Q: What surface of the target does the binder cover?

A: It covers a helical stretch of a DUF4315 family protein from Clostridia. Glutamates and tryptophans sit at one end, followed by a strip of nonpolar side chains interspersed with serines and glutamines. The binder, a 94-residue minibinder, meets this surface with its third and fourth helices. All the structures and binding effects discussed here are computed, and none is measured.

Q: The target sequence is: MSKEKTLRISEETEVMQATGVPAQETEEVSTALATEIIADLKKQLEEAKEEAKEWEESWNMCREQVRALSRQSDIISMVLRMDNVELLDLAFGFVRGCYNQQIKKEQEAENNGEM

The starting binder, our first template, is: GLEEAFEELREELEEKMREVGVDERTIEEVLDAYDETAEEILEAERKQQGYYVGLMIIKLNRIIQEGVKNPEILVKAMNVLLEITEKMWEANFA

Computed backbone of the complex, before any changes:
Amino acid sequence: MSKEKTLRISEETEVMQATGVPAQETEEVSTALATEIIADLKKQLEEAKEEAKEWEESWNMCREQVRALSRQSDIISMVLRMDNVELLDLAFGFVRGCYNQQIKKEQEAENNGEM
Amino acid sequence: GLEEAFEELREELEEKMREVGVDERTIEEVLDAYDETAEEILEAERKQQGYYVGLMIIKLNRIIQEGVKNPEILVKAMNVLLEITEKMWEANFA
Repeated sequence: MSKEKTLRISEETEVMQATGVPAQETEEVSTALATEIIADLKKQLEEAKEEAKEWEESWNMCREQVRALSRQSDIISMVLRMDNVELLDLAFGFVRGCYNQQIKKEQEAENNGEM
Repeated sequence: GLEEAFEELREELEEKMREVGVDERTIEEVLDAYDETAEEILEAERKQQGYYVGLMIIKLNRIIQEGVKNPEILVKAMNVLLEITEKMWEANFA
């Protein structure tokens, strides 16, 4: 229902009440107008809820990148403080494995069009 | 809002990058990318701005990691980027 139609109905209801239109007829028009107003408000509310959800999801992408950057900083800082070559070799092996798996998953996602 | 946050945090980003020892060439590259992406973000629809801020963070981090050769300075510069991004988030949601 267009807002112009809803507004026009609201104005007609006020004029009908001022002119002494029978209470039953005025009540039926007022009920119909209220139903349209309520339906329009419900639609506006649902659209606002959907926009808020999309906005929050968009900003959660930012939060995910912040978390990834924070983890990168922590890992680099810890590795810089290590000086045991055998432990560094072990850490290197795990990191290399994780890196290779991530690249493989990214290539599979591109091939499937999931990007 | 976000436009004011971008303007205010640009100066803080530059100052803190110099304070931790990032070289001038790398700082210039970071600020150029910051400016370019900030303009694109402000032109984007509001519901997509957070996604593009995420892409900005990735781009700035790559510039820092490629430009900063000293690993201790690199960690400090990454932490500066984290701090700026958290403030940007807070400014947008406050």

Each candidate is made from the template, meaning the best design so far, and compared with it. What happens on changing binder Leu2 to Tyr?

A: Leu2, in the first helix, rests against target Trp59. The substitution is predicted to be strongly deleterious. No reliable bound arrangement emerges, so the tyrosine's contacts are unknown. Its longer, rigid ring may not fit where leucine meets the tryptophan.

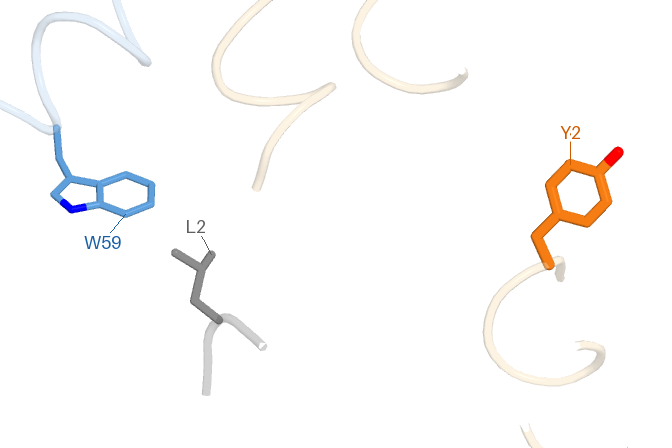
Leu2 to Tyr is overlaid on the template's pose near target Trp59, with the old side chain gray, the new one orange and target residues blue. The close-ups each come from a single predicted structure, whose polar contacts are dashed; only those that persist from model to model count as bonds in the text.

Q: What about Lys47 to Tyr, in the binder's third helix?

A: Lys47 forms a salt bridge with target Glu54, lies against Trp55 and makes a backbone hydrogen bond to Ser58. Tyrosine here is predicted to be damaging, and the binder's placement becomes uncertain. A likely cost is the positive charge, since tyrosine could lie against a tryptophan but cannot form the salt bridge.

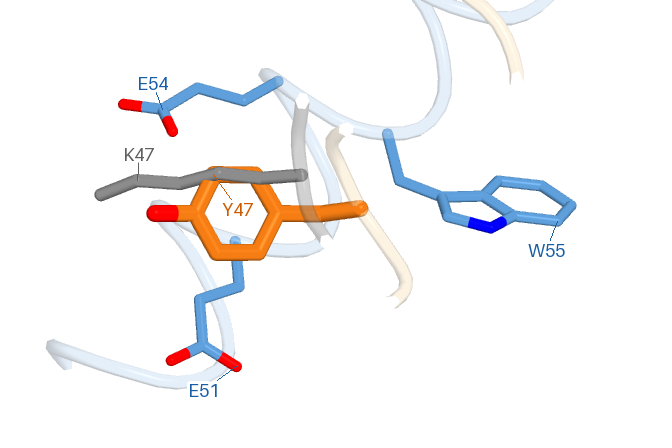
Lys47 to Tyr is shown with target Glu51, Glu54 and Trp55.

Q: How does binder Tyr51 to Pro fare, one turn along?

A: Tyr51 contacts target Met61, and its backbone hydrogen bonds with Ser58. This candidate is predicted to be severely damaging and has no dependable pose. Proline lacks the amide hydrogen that a helix uses, so it probably distorts the third helix where the backbone approaches the target. It also removes the ring that covers Met61.

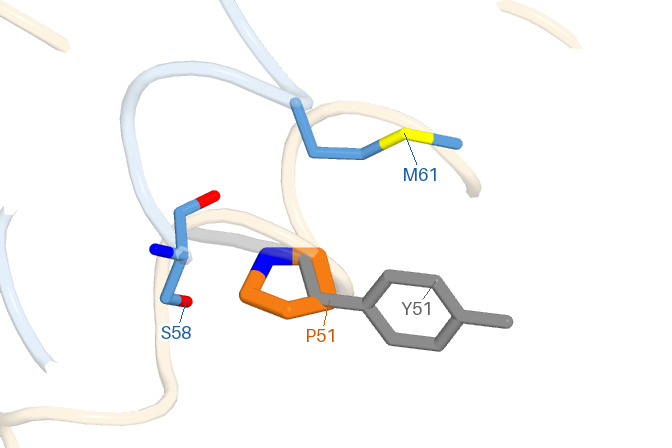
Tyr51 to Pro is overlaid on the template's pose beside target Ser58 and Met61.

Q: And Val53 to Tyr, on the same helix?

A: Binder Val53 nestles against target Trp59 and Cys62. The change is predicted to be highly deleterious, and the complex cannot be modelled with confidence. A space suited to a compact, branched side chain plausibly has too little room for a phenol ring.

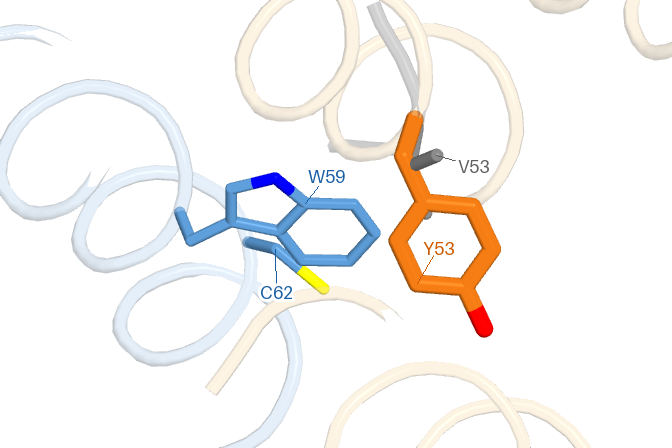
Val53 to Tyr is overlaid on the template's pose beside target Trp59 and Cys62.

Q: What does binder Ile58 to Glu do?

A: Ile58, also in the third helix, leans on target Gln65. Glutamate is predicted to be very damaging, leaving no trustworthy pose. Although glutamine has a polar tip, its methylene groups offer a surface for nonpolar packing. Pressing a charge against them may cost hydration with no opposite charge to compensate.

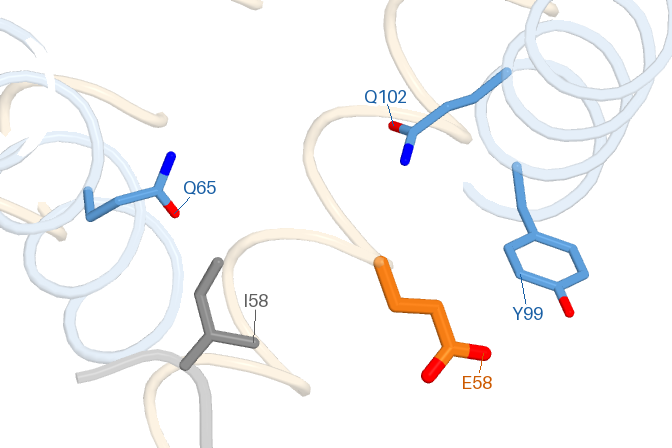
Ile58 to Glu is overlaid on the template's pose, with target Gln65, Tyr99 and Gln102 drawn.

Q: Suppose the binder takes Gly54 to Phe together with Glu86 to Trp?

A: Gly54, in the third helix, only grazes target Cys62 and Gln65, while Glu86, in the fourth, touches Val66. The pair is predicted to be deleterious. The new contacts cannot be assigned reliably. Large rings on both helices may crowd the target, though neither substitution can be blamed alone.

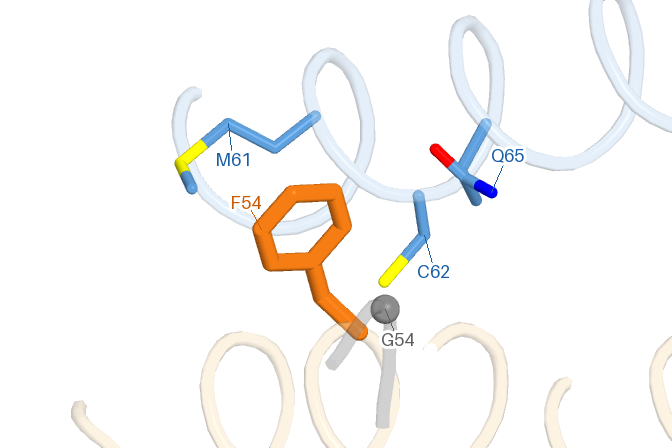
Gly54 to Phe is shown with target Met61, Cys62 and Gln65.

Q: What about Tyr51 to Val with Ile57 to Phe?

A: Both lie in the binder's third helix, where Tyr51 meets target Ser58 and Met61, and Ile57 meets Gln65. Together they are predicted to be strongly damaging, with no settled binding position. Valine may cover Met61 poorly and is less suited to helices, while phenylalanine may be too wide, but these effects cannot be separated.

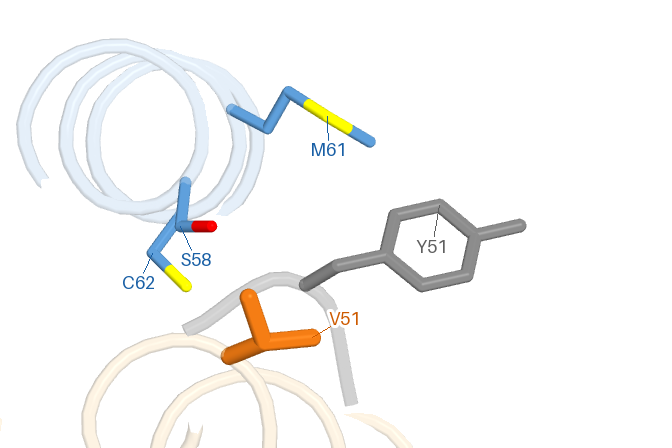
Tyr51 to Val is shown with target Ser58, Met61 and Cys62.

Q: And Met78 to Leu with Trp89 to Arg, in the binder's fourth helix?

A: Met78 lies among target Leu69, Gln72, Ser73 and Ile76, and Trp89 covers Trp59, Cys62 and Arg63. This combination is predicted to be severely deleterious, and its pose is unresolved. The new arginine might repel target Arg63, or branched leucine might fit less well than flexible methionine, or both.

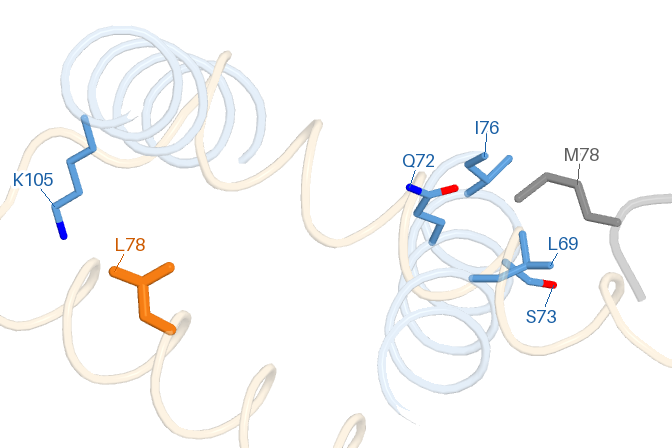
Met78 to Leu is overlaid on the template's pose, with target Leu69, Gln72, Ser73, Ile76 and Lys105 drawn.

Q: What comes of Arg46 to Lys with Thr85 to Ile?

A: Binder Arg46, in the third helix, just brushes target Trp55, and Thr85, in the fourth, sits against Val66. The pair is predicted to be advantageous, so this candidate replaces the starting design as the template. The binder shifts on the target. Lys46 still only brushes Trp55, Ile85 makes marginal contact with Val66, and binder Leu82 loses its contact with that valine. These contacts do not explain the gain, and neither substitution can take sole credit.

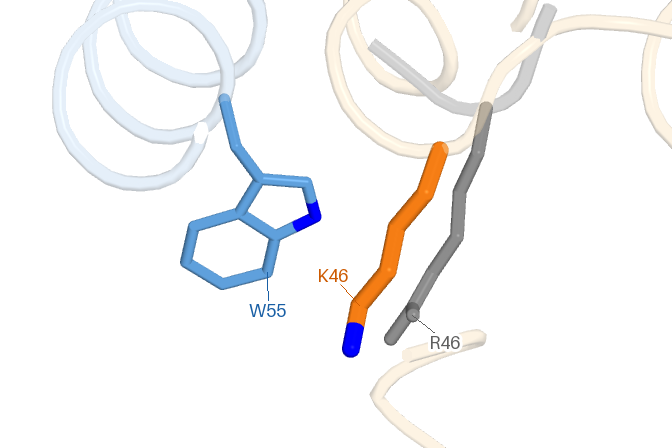
Arg46 to Lys is shown with target Trp55.

Q: On that template, what about binder Trp89 to Ile?

A: Trp89 now contacts target Trp59 and Cys62. Isoleucine is predicted to be beneficial and is carried forward. Ile89 keeps the contact with Trp59, and binder Asn92 comes back against that ring, as in the starting design. A smaller nonpolar side chain may let the end of the fourth helix settle closer, without the charge that arginine brings.

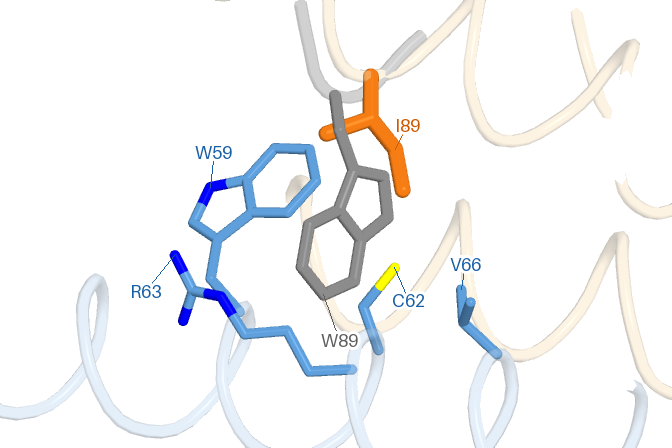
Trp89 to Ile is shown with target Trp59, Cys62, Arg63 and Val66.

Q: How does the binder respond to Asn61 to Tyr with Met78 to His?

A: Asn61, in the third helix, hydrogen bonds to target Gln72, while Met78 still lies among Leu69, Gln72, Ser73 and Ile76. The candidate is predicted to be highly damaging and cannot be placed confidently. Rigid rings on both sides of Gln72 could crowd it and break the hydrogen bond, although each one's share is unknown.

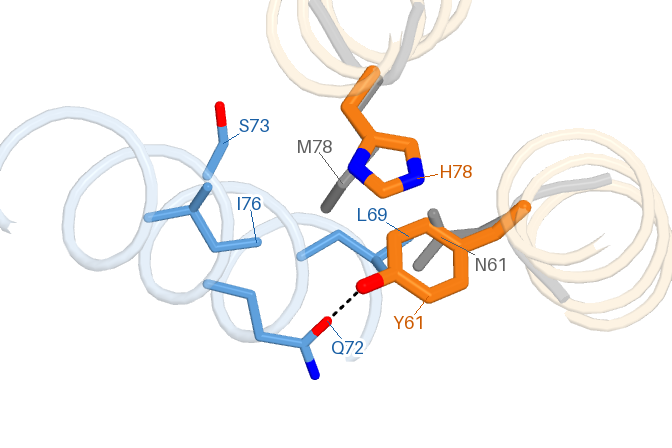
Met78 to His and Asn61 to Tyr are shown with target Leu69, Gln72, Ser73 and Ile76.

Q: What about Arg25 to Asp?

A: Arg25, in the binder's second helix, has no consistent contact with the target. The charge reversal is predicted to be neutral, and the template keeps arginine. Aspartate finds no steady partner either, so the position is probably too far from the interface to matter much.

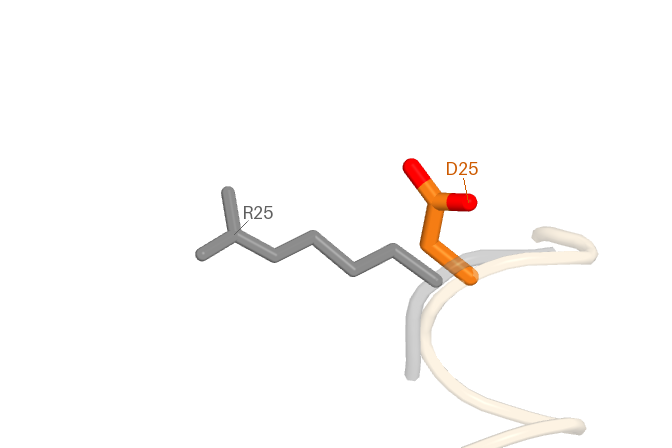
Arg25 to Asp is shown with no target residue near enough to draw.

Q: And binder Asn92 to Ile?

A: Asn92, near the end of the fourth helix, rests on target Trp59. This substitution is predicted to be advantageous and joins the template. Ile92 touches the same tryptophan, so the gain likely reflects better matched chemistry. A hydrocarbon side chain can cover an indole ring without the cost of stripping water from an amide.

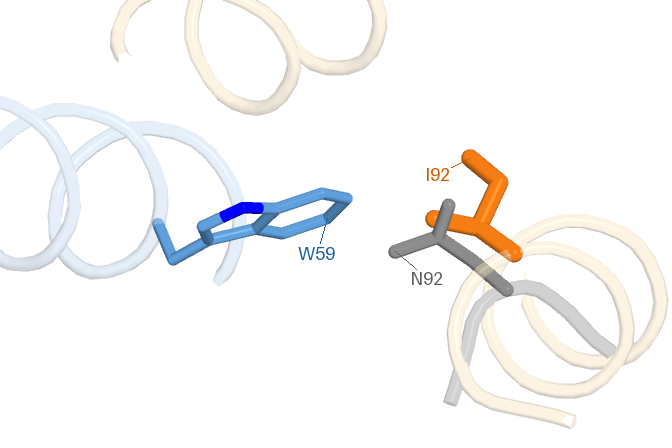
Asn92 to Ile is shown with target Trp59.

Q: What happens with Met78 to Gln plus Phe93 to Lys?

A: Binder Met78 contacts target Leu69, Gln72, Ser73 and Ile76, and Phe93, at the end of the same helix, spans Trp55 and Trp59. The pair is predicted to be tolerated, with no clear change, so the template stands. Gln78 keeps Leu69 and Ser73 and hydrogen bonds to Gln72, but loses Ile76. Lys93 keeps Trp59, loses Trp55 and sits near the like charge of target Arg63. Binder Gln49 also loses its contact with Trp59. The new hydrogen bond may offset these losses, though neither substitution is seen alone.

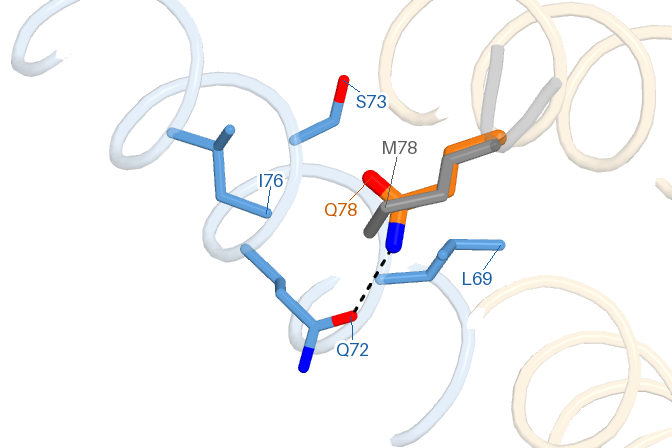
Met78 to Gln is shown with target Leu69, Gln72, Ser73 and Ile76.

Q: What about binder Asn61 to Met?

A: In this template, Asn61 touches target Leu69 as well as hydrogen bonding to Gln72. Methionine is predicted to be strongly deleterious, with no credible bound arrangement. It is longer and cannot reproduce the amide's hydrogen bonding. That suggests a need for a short polar side chain, which also fits the candidate carrying tyrosine here.

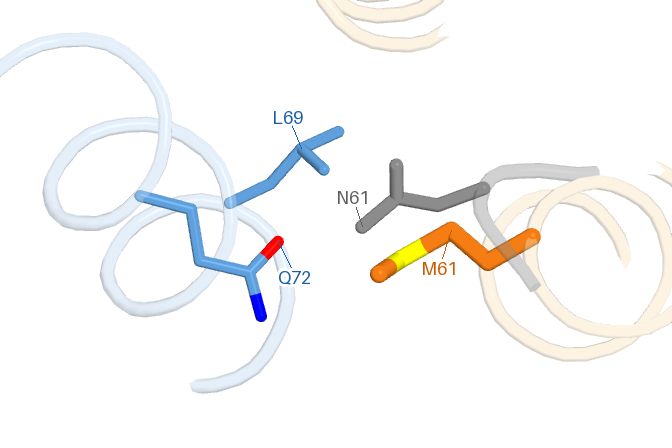
Asn61 to Met is shown with target Leu69 and Gln72.

Q: And binder Gly54 to Leu?

A: Gly54 makes only glancing contact with target Met61, Cys62 and Gln65. Leucine is predicted to be damaging. It does pack against those residues, but binder Ile57 loses target Val66 and Leu69, and binder Asn61 loses its hydrogen bond to Gln72. The added bulk seems to prop the third helix away from the target, which could also apply to phenylalanine at this position.

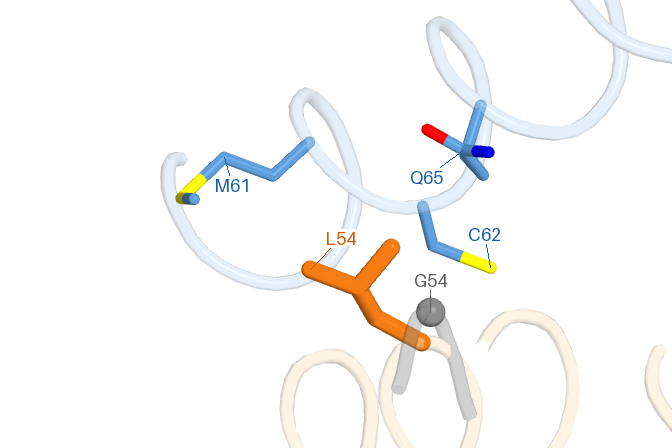
Gly54 to Leu is shown with target Met61, Cys62 and Gln65.

Q: Which design ranks best overall?

A: It is the template carrying Arg46 to Lys, Thr85 to Ile, Trp89 to Ile and Asn92 to Ile. Together these are predicted to be strongly beneficial relative to the start, and the interface is modelled with confidence.

Its sequence is: GLEEAFEELREELEEKMREVGVDERTIEEVLDAYDETAEEILEAEKKQQGYYVGLMIIKLNRIIQEGVKNPEILVKAMNVLLEIIEKMIEAIFA

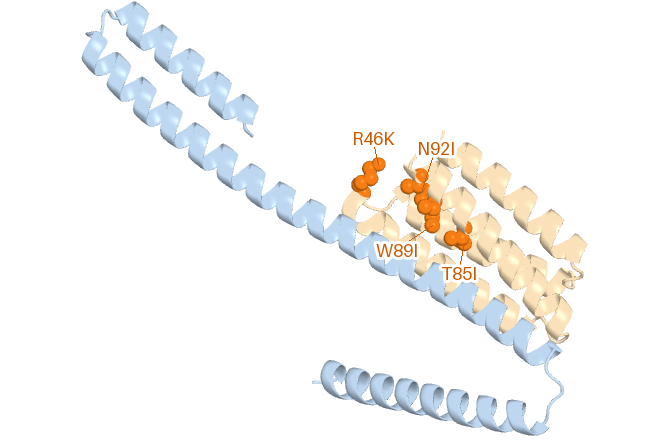
The whole final complex is shown with the target pale blue, the binder pale orange and the side chains that differ from the start as orange spheres.

Q: What does this target want from a binder?

A: The predictions favor nonpolar cover around target Trp59, with aliphatic side chains at binder positions 2, 53, 89 and 92, alongside Phe93. On the third helix they favor Lys47 opposite target Glu54, Tyr51 against target Met61, isoleucines at 57 and 58 beside target Gln65, and the short amide of Asn61 bonding to target Gln72. Binder position 78 appears to suit a flexible, unbranched chain such as methionine or glutamine, though that evidence comes from paired substitutions. Lys46 and Ile85 are likewise supported only as a pair.

The predictions argue against tyrosine at binder positions 2, 47 and 53, proline at 51, a negative charge at 58 and larger replacements for Asn61. They also favor keeping glycine at 54, where filling the apparent gap can cost contacts farther along the helix.